Substitutions in a nanobody against a Megamonas helix-turn-helix domain

The target was a helix-turn-helix domain from Megamonas: MQIEENEYILNYLTETFGIIRNYIEQQSEENKTLKNIINNTNKEVLKRVSPLGLVSASDAALLLGVKSKNTIYSLMDQHILPEVNINSLRMIHIDDIKELIKKQRGISKNDKRDK

The starting binder was this nanobody, numbered sequentially along its chain: QVQLVESGGGLVQAGGSLRLSCAASGSTSNIYLLGWYRQAPGKQREVVATSGETRKPKYADSVKGRFTISRDNDKNTVDLQMNNLKPEDTADYYCRAVLMLGFLRFESYWGQGTQVTVSS

Predicted complex (target, then binder):
């Protein structure tokens, strides 16, 4: 009687852990898919970089993962993201975008490093 | 939270030199950008120079070739070497730290300022 109840409880916990494991594995696969989409978008934008190494605010928004180029203009106005003015166009050097992305990734990596 | 302390301001004759220094303390690992700004009486605060962790410094057109920003990441200091000073460089000079605290989330911290007066 007691042995059969313990075996039932153990089987229940085993099934529950199996469900939790599958959920965690599914989230990991979704995260990999999102990373691949981001990487492919970055490759396409990098093909459009001008010979001077400049990108538009729209392409900078795509590289940084923001919805609106107005976020880019706000960063320029605050002197956080340096701008290069070509006539009336407010452009960004690709190296300034790469430095921002690198710092962002460093912050995220530090949050996870000791776990 | 970052605290910034400027030093090195003073009175100098036109054509002279000054070196400003800014020491950062507190949560300095989150600093994305350090820079110098200035504000002349009756004018808006304007950028003078900025320095990122690894990228090439940026300068206002009015100071290019005369001013040099330098950053020591180990000491968390940012200095502004000002050469060939002109009366138009007279202003309060402010240190700014821009911290990145999350995804494109920035906060700015300012020092108290240091006065530079260039006499003709």
């Amino acid at each position: 009687m007691q042995i059969e109840e313990n075996e039932y409880i153990l089987n229940y916990l085993t099934e529950t852990f199996g469900i939790i494991r599958n959920y965690i594995e599914q989230q990991s696969e979704e995260n990999k898919t999102l990373k691949n989409i981001i990487n492919n978008t970055n490759k396409e934008v990098l093909k459009r970089v001008s010979p001077l190494g400049l990108v538009s605010a729209s392409d900078a928004a795509l590289l940084l993962g923001v919805k609106s180029k107005n976020t880019i203009y706000s960063l320029m106005d605050q002197h956080i993201l340096p701008e290069v003015n070509i006539n009336s166009l407010r452009m960004i050097h690709i190296d300034d975008i790469k430095e921002l992305i690198k710092k962002q990734r460093g912050i995220s990596k530090n949050d996870k490093r000791d776990k | 939270q970052v605290q910034l302390v400027e030093s090195g301001g003073g009175l100098v004759q036109a054509g002279g030199s000054l070196r400003l220094s800014c020491a950062a303390s507190g949560s300095t690992s989150n600093i994305y950008l350090l820079g110098w700004y200035r504000q002349a009486p009756g004018k808006q605060r304007e950028v003078v120079a900025t320095s990122g962790e690894t990228r090439k410094p940026k300068y206002a057109d009015s100071v290019k070739g005369r001013f040099t920003i330098s950053r020591d990441n180990d000491k968390n200091t940012v200095d502004l070497q000002m050469n060939n000073l002109k009366p138009e460089d007279t202003a309060d000079y402010y240190c700014r730290a821009v911290l990145m605290l999350g995804f494109l989330r920035f906060e700015s911290y300012w020092g108290q300022g240091t006065q530079v007066t260039v006499s003709s």

Every structure and every effect on binding described here was computed by a predictive model, not measured.

The first mutant, L33F+E53T, ranked worse than the starting design. In the binder's CDR1 loop, Phe33 rested against target His79 and Ile80, which leucine had only grazed. In CDR2, Thr53 still touched target Lys103 but lacked the glutamate's salt bridge to it and backbone hydrogen bond to target Glu99. Binder Ser29 also lost its bond to Lys103. These polar losses may have outweighed the added packing, and the starting design remained the current lead.

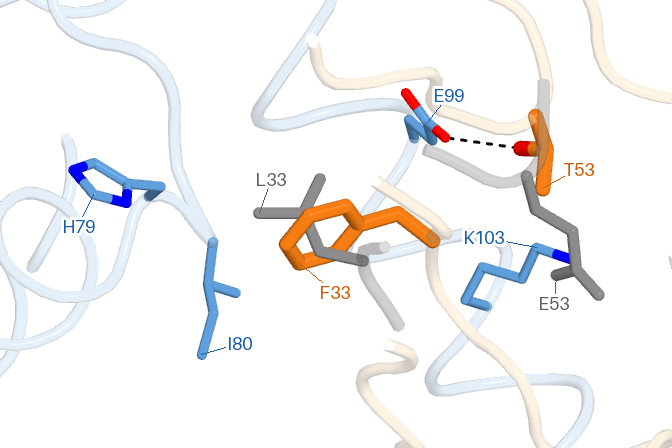
L33F and E53T with target His79, Ile80, Glu99 and Lys103, showing old side chains in gray, new ones in orange and target residues in blue. In every panel, a dashed line is a polar contact in that particular model; the discussion ignores those that don't recur across predictions.

With E53W+F103H, the ranking hardly moved. Binder Trp53 gave up the salt bridge but kept the backbone bond and laid its broad ring against target Glu99, Lys102 and Lys103. In CDR3, His103 only brushed target Val66 and Gln104, where phenylalanine had packed. Gains and losses may have balanced, and neither substitution was kept.

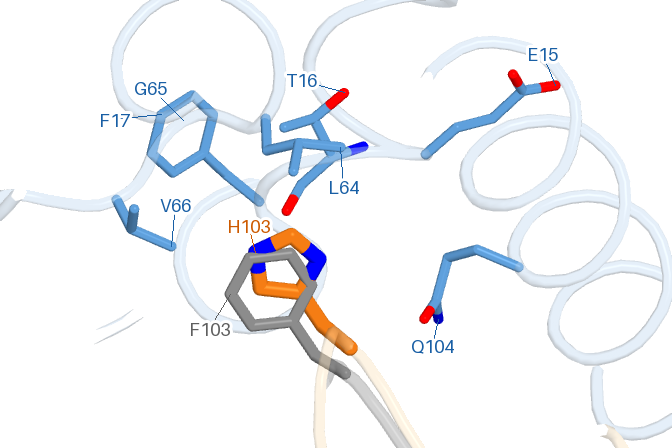
F103H near target Leu64, Gly65, Val66 and Gln104.

K58F+F103H ranked level with the current lead and was set aside. In CDR2, Phe58 lost the lysine's contact with target Pro82, while binder His103 this time hydrogen-bonded to target Gln104. Since histidine had now appeared in two neutral mutants, the binder's Phe103 seemed dispensable.

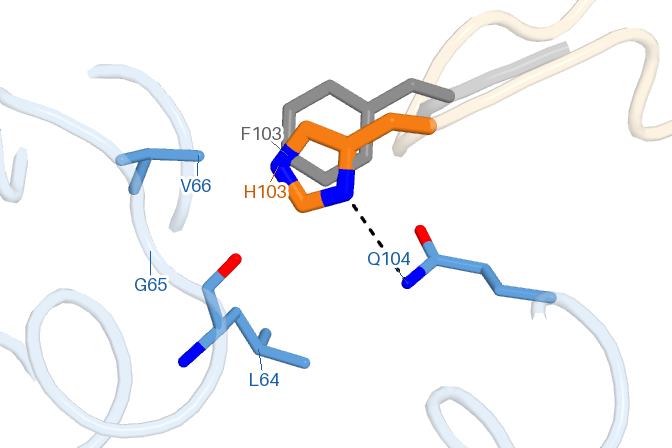
F103H alongside target Leu64, Gly65, Val66 and Gln104.

The modelled interaction became far weaker with E53Y+F106I. The nanobody could not be placed reliably on the target, so there were no new contacts to interpret. Previously, binder Glu53 had paired with target Lys103, and Phe106 in CDR3 had covered the hydrophobic target residues Leu75 and Ile80. Position 53 had already accepted a bulky aromatic, making the loss of the ring at 106 the likelier cause.

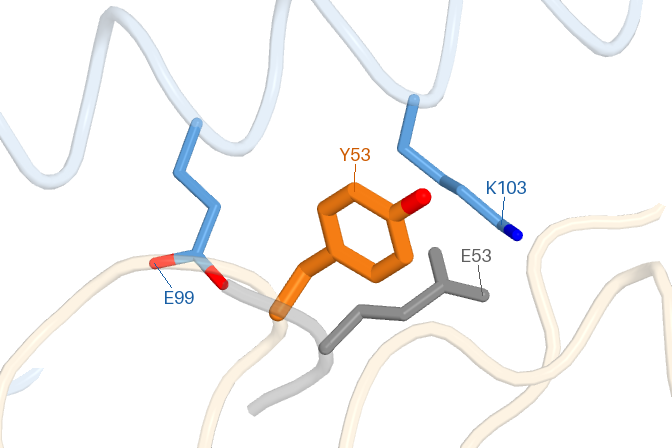
E53Y with target Glu99 and Lys103.

Y32W+R55N ranked better and became the current lead. In CDR1, Tyr32 had lain against target Ile80, Leu100 and Lys103. Trp32 packed against target Glu99, Leu100 and Lys103 and hydrogen-bonded to the backbone of Ile80. Tryptophan offers both a wide nonpolar face and an NH donor, which plausibly suited this spot.

In CDR2, Asn55 replaced the arginine's extensive contacts, including salt bridges to target Asp96 and Glu99, with a hydrogen bond to Asp96, while binder Thr54 gained a bond to Glu99. The contacts pointed toward tryptophan as the source of the gain, but neither substitution was tested alone.

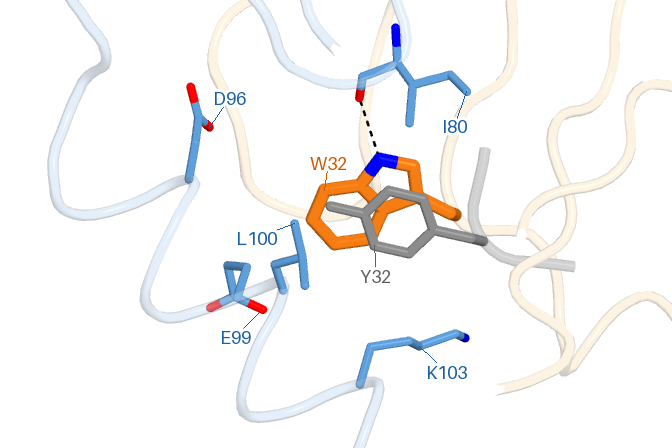
Y32W among target Ile80, Asp96, Glu99, Leu100 and Lys103.

S29A+K58P was computed to be roughly neutral and was not carried forward. Residue 29 in CDR1 bonded to target Lys103 through its backbone, so alanine could do the same job as serine. Binder Pro58 lost the lysine's hydrogen bond to the backbone of target Glu83 and most of its contact with target Pro82, suggesting that these interactions contributed little.

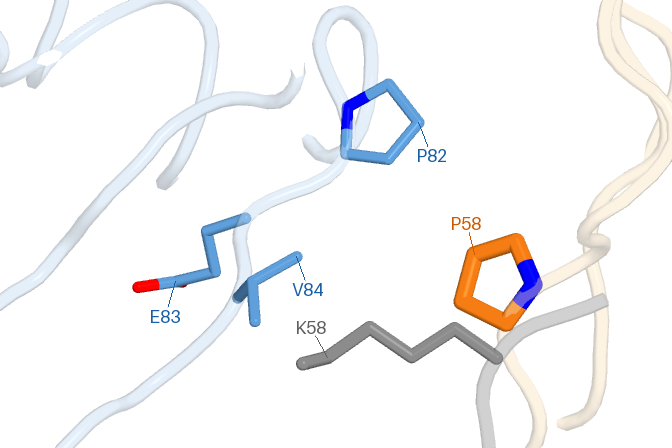
K58P beside target Pro82, Glu83 and Val84.

Next came N55Y+F106L, which ranked far worse than the current lead. No trustworthy arrangement of the complex emerged. Binder Asn55 had bonded to target Asp96, and a large tyrosine might have fitted poorly there. Alternatively, leucine at binder position 106, though hydrophobic, might not have matched the flat ring's fit against target Leu75 and Ile80, echoing the earlier isoleucine mutant.

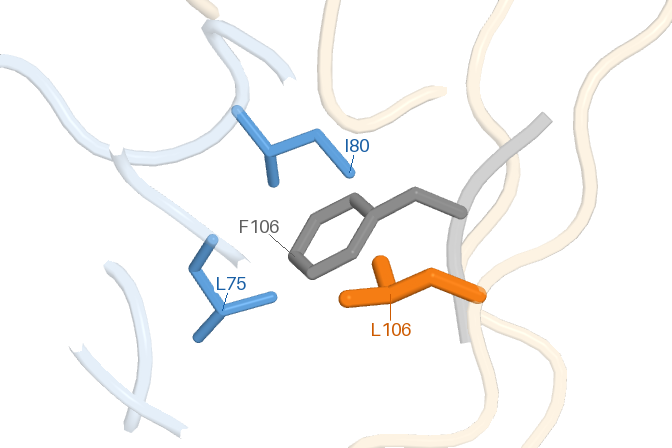
F106L with target Leu75 and Ile80.

The CDR3 mutant V98I+L104I left the modelled interaction essentially unchanged. Binder Ile98 touched target Ile80 as valine had. Binder Ile104 packed against target Val66 where leucine had met Leu100, and the backbone bond to target Gln104 survived. Both sites apparently tolerated a modest change in aliphatic shape, and the current lead stayed as it was.

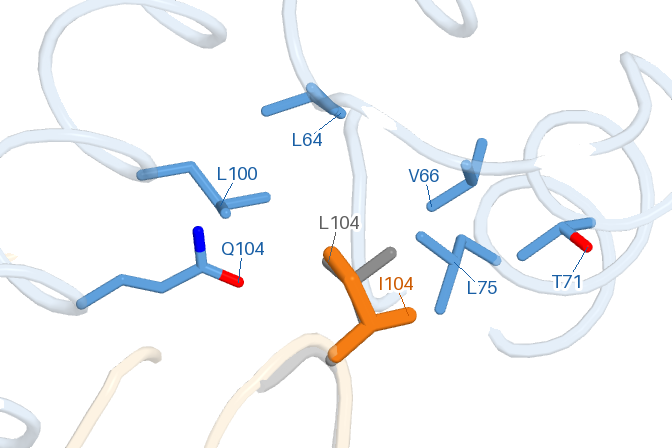
L104I among target Leu64, Val66, Thr71, Leu75, Leu100 and Gln104.

With N30R+L104M, the modelled interaction got stronger, and both substitutions entered the current lead. In CDR1, Asn30 had only skimmed target Lys103 and Ile107, whereas the longer, positively charged arginine formed a salt bridge with target Asp111. Binder Met104 kept the backbone bond and reached both Val66 and Leu100 of the target, as its flexible, unbranched chain might allow. Either change could have supplied the gain.

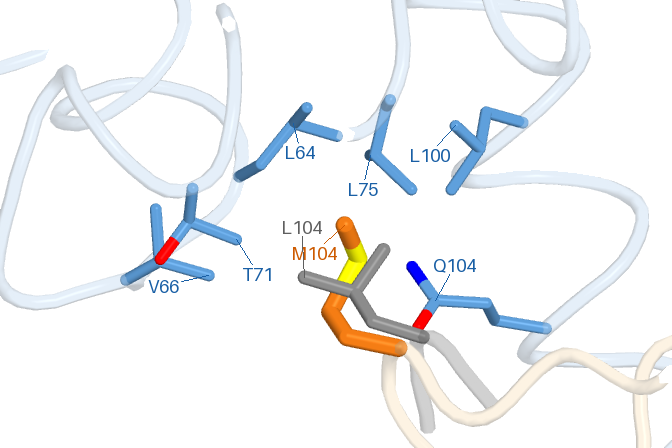
L104M with target Leu64, Val66, Thr71, Leu75, Leu100 and Gln104.

K56R+M104L ranked about the same and was not adopted. In CDR2, Lys56 had lacked a stable partner, but arginine leaned on target His93 and paired with target Asp96. Returning binder position 104 to leucine removed the contact with target Val66. Either these effects cancelled or both were small, in which case Arg30 probably explained more of the preceding gain.

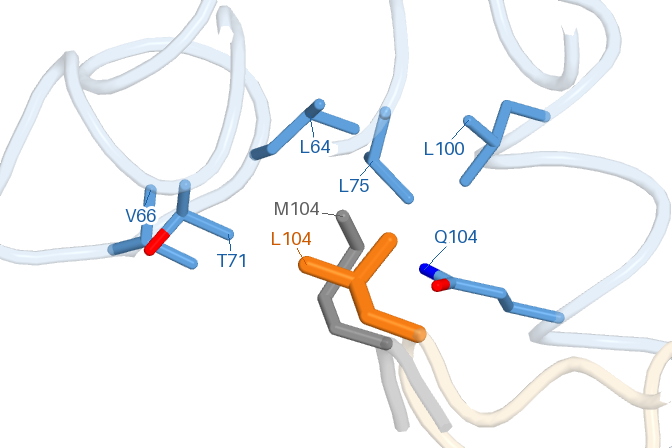
M104L near target Val66, Leu100 and Gln104.

K58N+M104T was computed to be strongly unfavorable. Binder Asn58 lost the bond to the backbone of target Glu83, although the neutral proline mutant had lost it too. Suspicion therefore fell on binder Thr104, which touched target Val66 and Thr71 but lost both the packing against Leu100 and the backbone bond to Gln104. A short, polar side chain probably filled this largely hydrophobic patch poorly, and new contacts from binder Phe103 and Phe106 did not compensate.

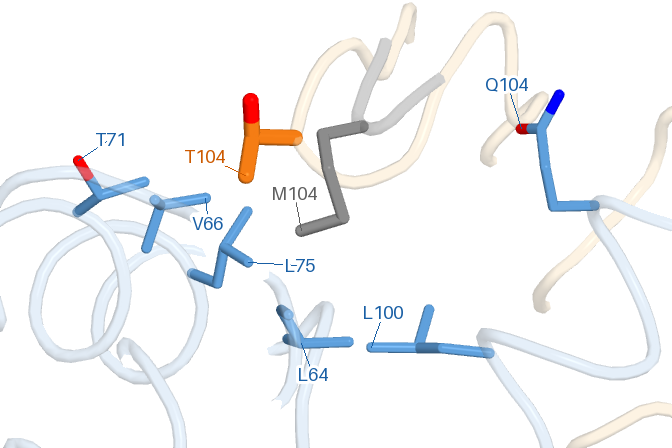
M104T beside target Val66, Thr71, Leu100 and Gln104.

L33N+L101N made no appreciable difference to the ranking, so the current lead stood. Binder Asn33 exchanged packing against target Ile80 for a hydrogen bond to the backbone of target His79, while binder Trp32 picked up contact with Ile80, perhaps covering the loss. In CDR3, Leu101 had scarcely reached target Asp111, so little was given up when asparagine found no lasting partner.

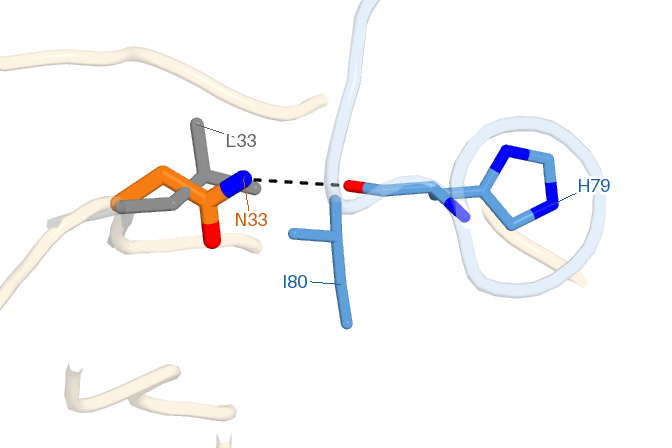
L33N with target His79 and Ile80.

For R96V+F106I, the ranking was far worse. The prediction did not settle on a dependable binding position. In CDR3, Arg96 had hydrogen-bonded to the backbone of target Gln78, which a valine side chain cannot do, and the binder again lost its ring against target Leu75 and Ile80. Every mutant with an aliphatic residue at 106 had fared very poorly, although each carried another substitution.

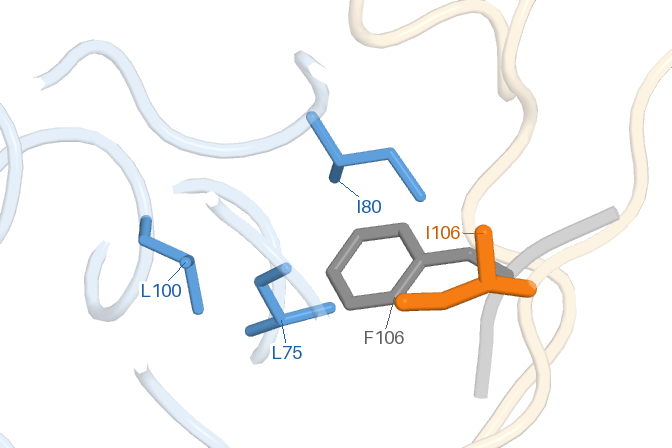
F106I with target Leu75, Ile80 and Leu100, the mutant overlaid on the earlier design's pose.

T54N+R96H weakened the modelled interaction. In CDR2, Asn54 hydrogen-bonded to target Glu99, which threonine touched only lightly in the current lead. However, binder His96 lost the bond to target Gln78, and binder Met104 lost its backbone bond to target Gln104. Both mutants that replaced Arg96 ranked lower, suggesting that its long reach to the target backbone mattered.

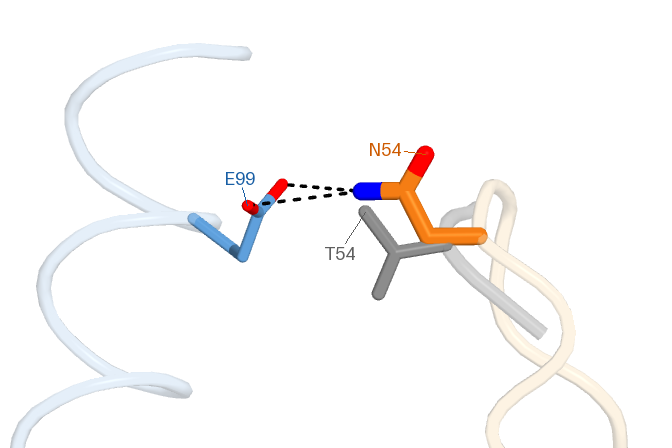
T54N next to target Glu99.

E53W+F106Y was computed to be highly unfavorable. Binder Trp53 lost the salt bridge to target Lys103 and, unlike in its earlier appearance, made only glancing contact there. Binder Tyr106 still sat against target Leu75 and Ile80, so the contacts did not fully explain the size of the drop. Placing a hydroxyl in nonpolar surroundings may have been costly, or Trp53 may have suited this lead less than it did the starting design.

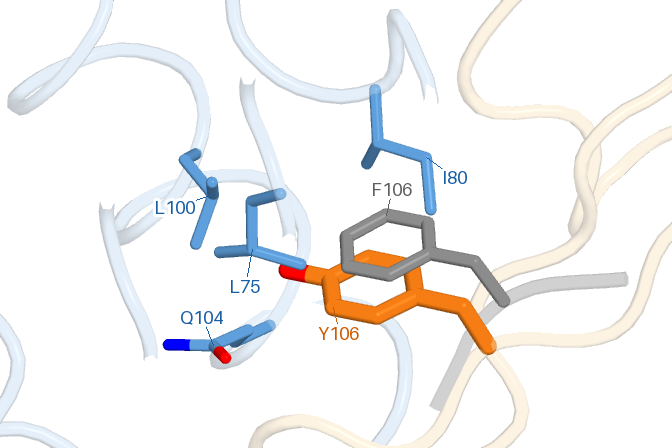
F106Y among target Leu75, Ile80, Leu100 and Gln104.

The CDR2 mutant N55R+K56P ranked better and took over as the current lead. Binder Asn55 had by then ceased to make a consistent contact. The restored arginine lay along target His93, Asp95, Asp96 and Glu99 and formed salt bridges with both aspartates, a natural match for this acidic patch. Binder Pro56, like the lysine before it, had no steady partner. Its rigidity might have helped position the arginine, but that was not tested separately.

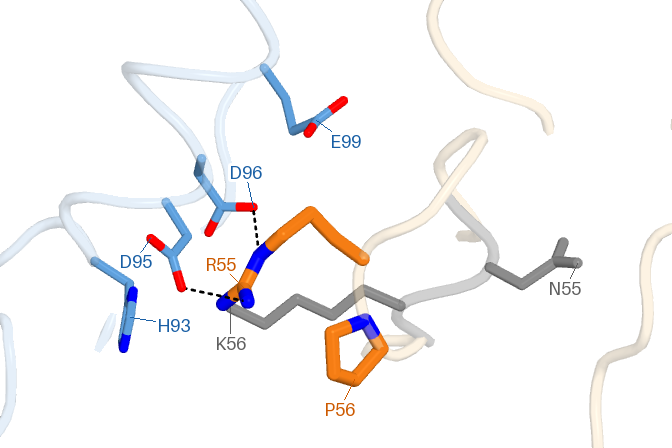
N55R and K56P with target His93, Asp95, Asp96 and Glu99, the previous binder overlaid on the mutant's pose.

The best design overall carried N30R+Y32W+K56P+L104M, with position 55 back at its original arginine. It ranked far better than the start, and its interface was predicted with confidence: QVQLVESGGGLVQAGGSLRLSCAASGSTSRIWLLGWYRQAPGKQREVVATSGETRPPKYADSVKGRFTISRDNDKNTVDLQMNNLKPEDTADYYCRAVLMLGFMRFESYWGQGTQVTVSS

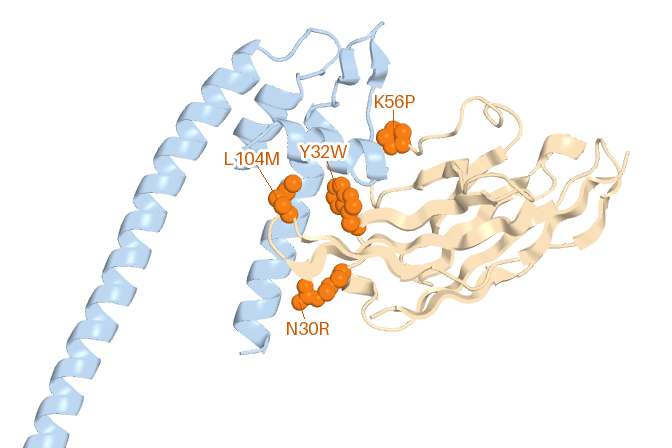
The whole final complex, with the target in pale blue, the binder in pale orange and side chains that differ from the start as orange spheres.

Taken together, the predictions favored a binder that covered the target's hydrophobic surface around Val66, Leu75, Ile80 and Leu100. That meant phenylalanine at binder position 106, tryptophan at 32 to combine packing with a bond to the target backbone, and methionine or another sizeable aliphatic residue at 104, supported by Val98 and the unvaried Met100. Around this core they favored binder arginines at 30 for target Asp111, at 55 for target Asp95 and Asp96 (with proline at binder 56), and at 96 for the backbone of target Gln78, while binder Glu53 paired with target Lys103.

Binder positions 29, 58, 101 and 103 appeared more forgiving. The predictions argued against replacing the binder's Phe106, even with tyrosine, shortening its Arg96, or placing a small polar residue at 104. Because substitutions always came in pairs, each of these preferences remained an inference.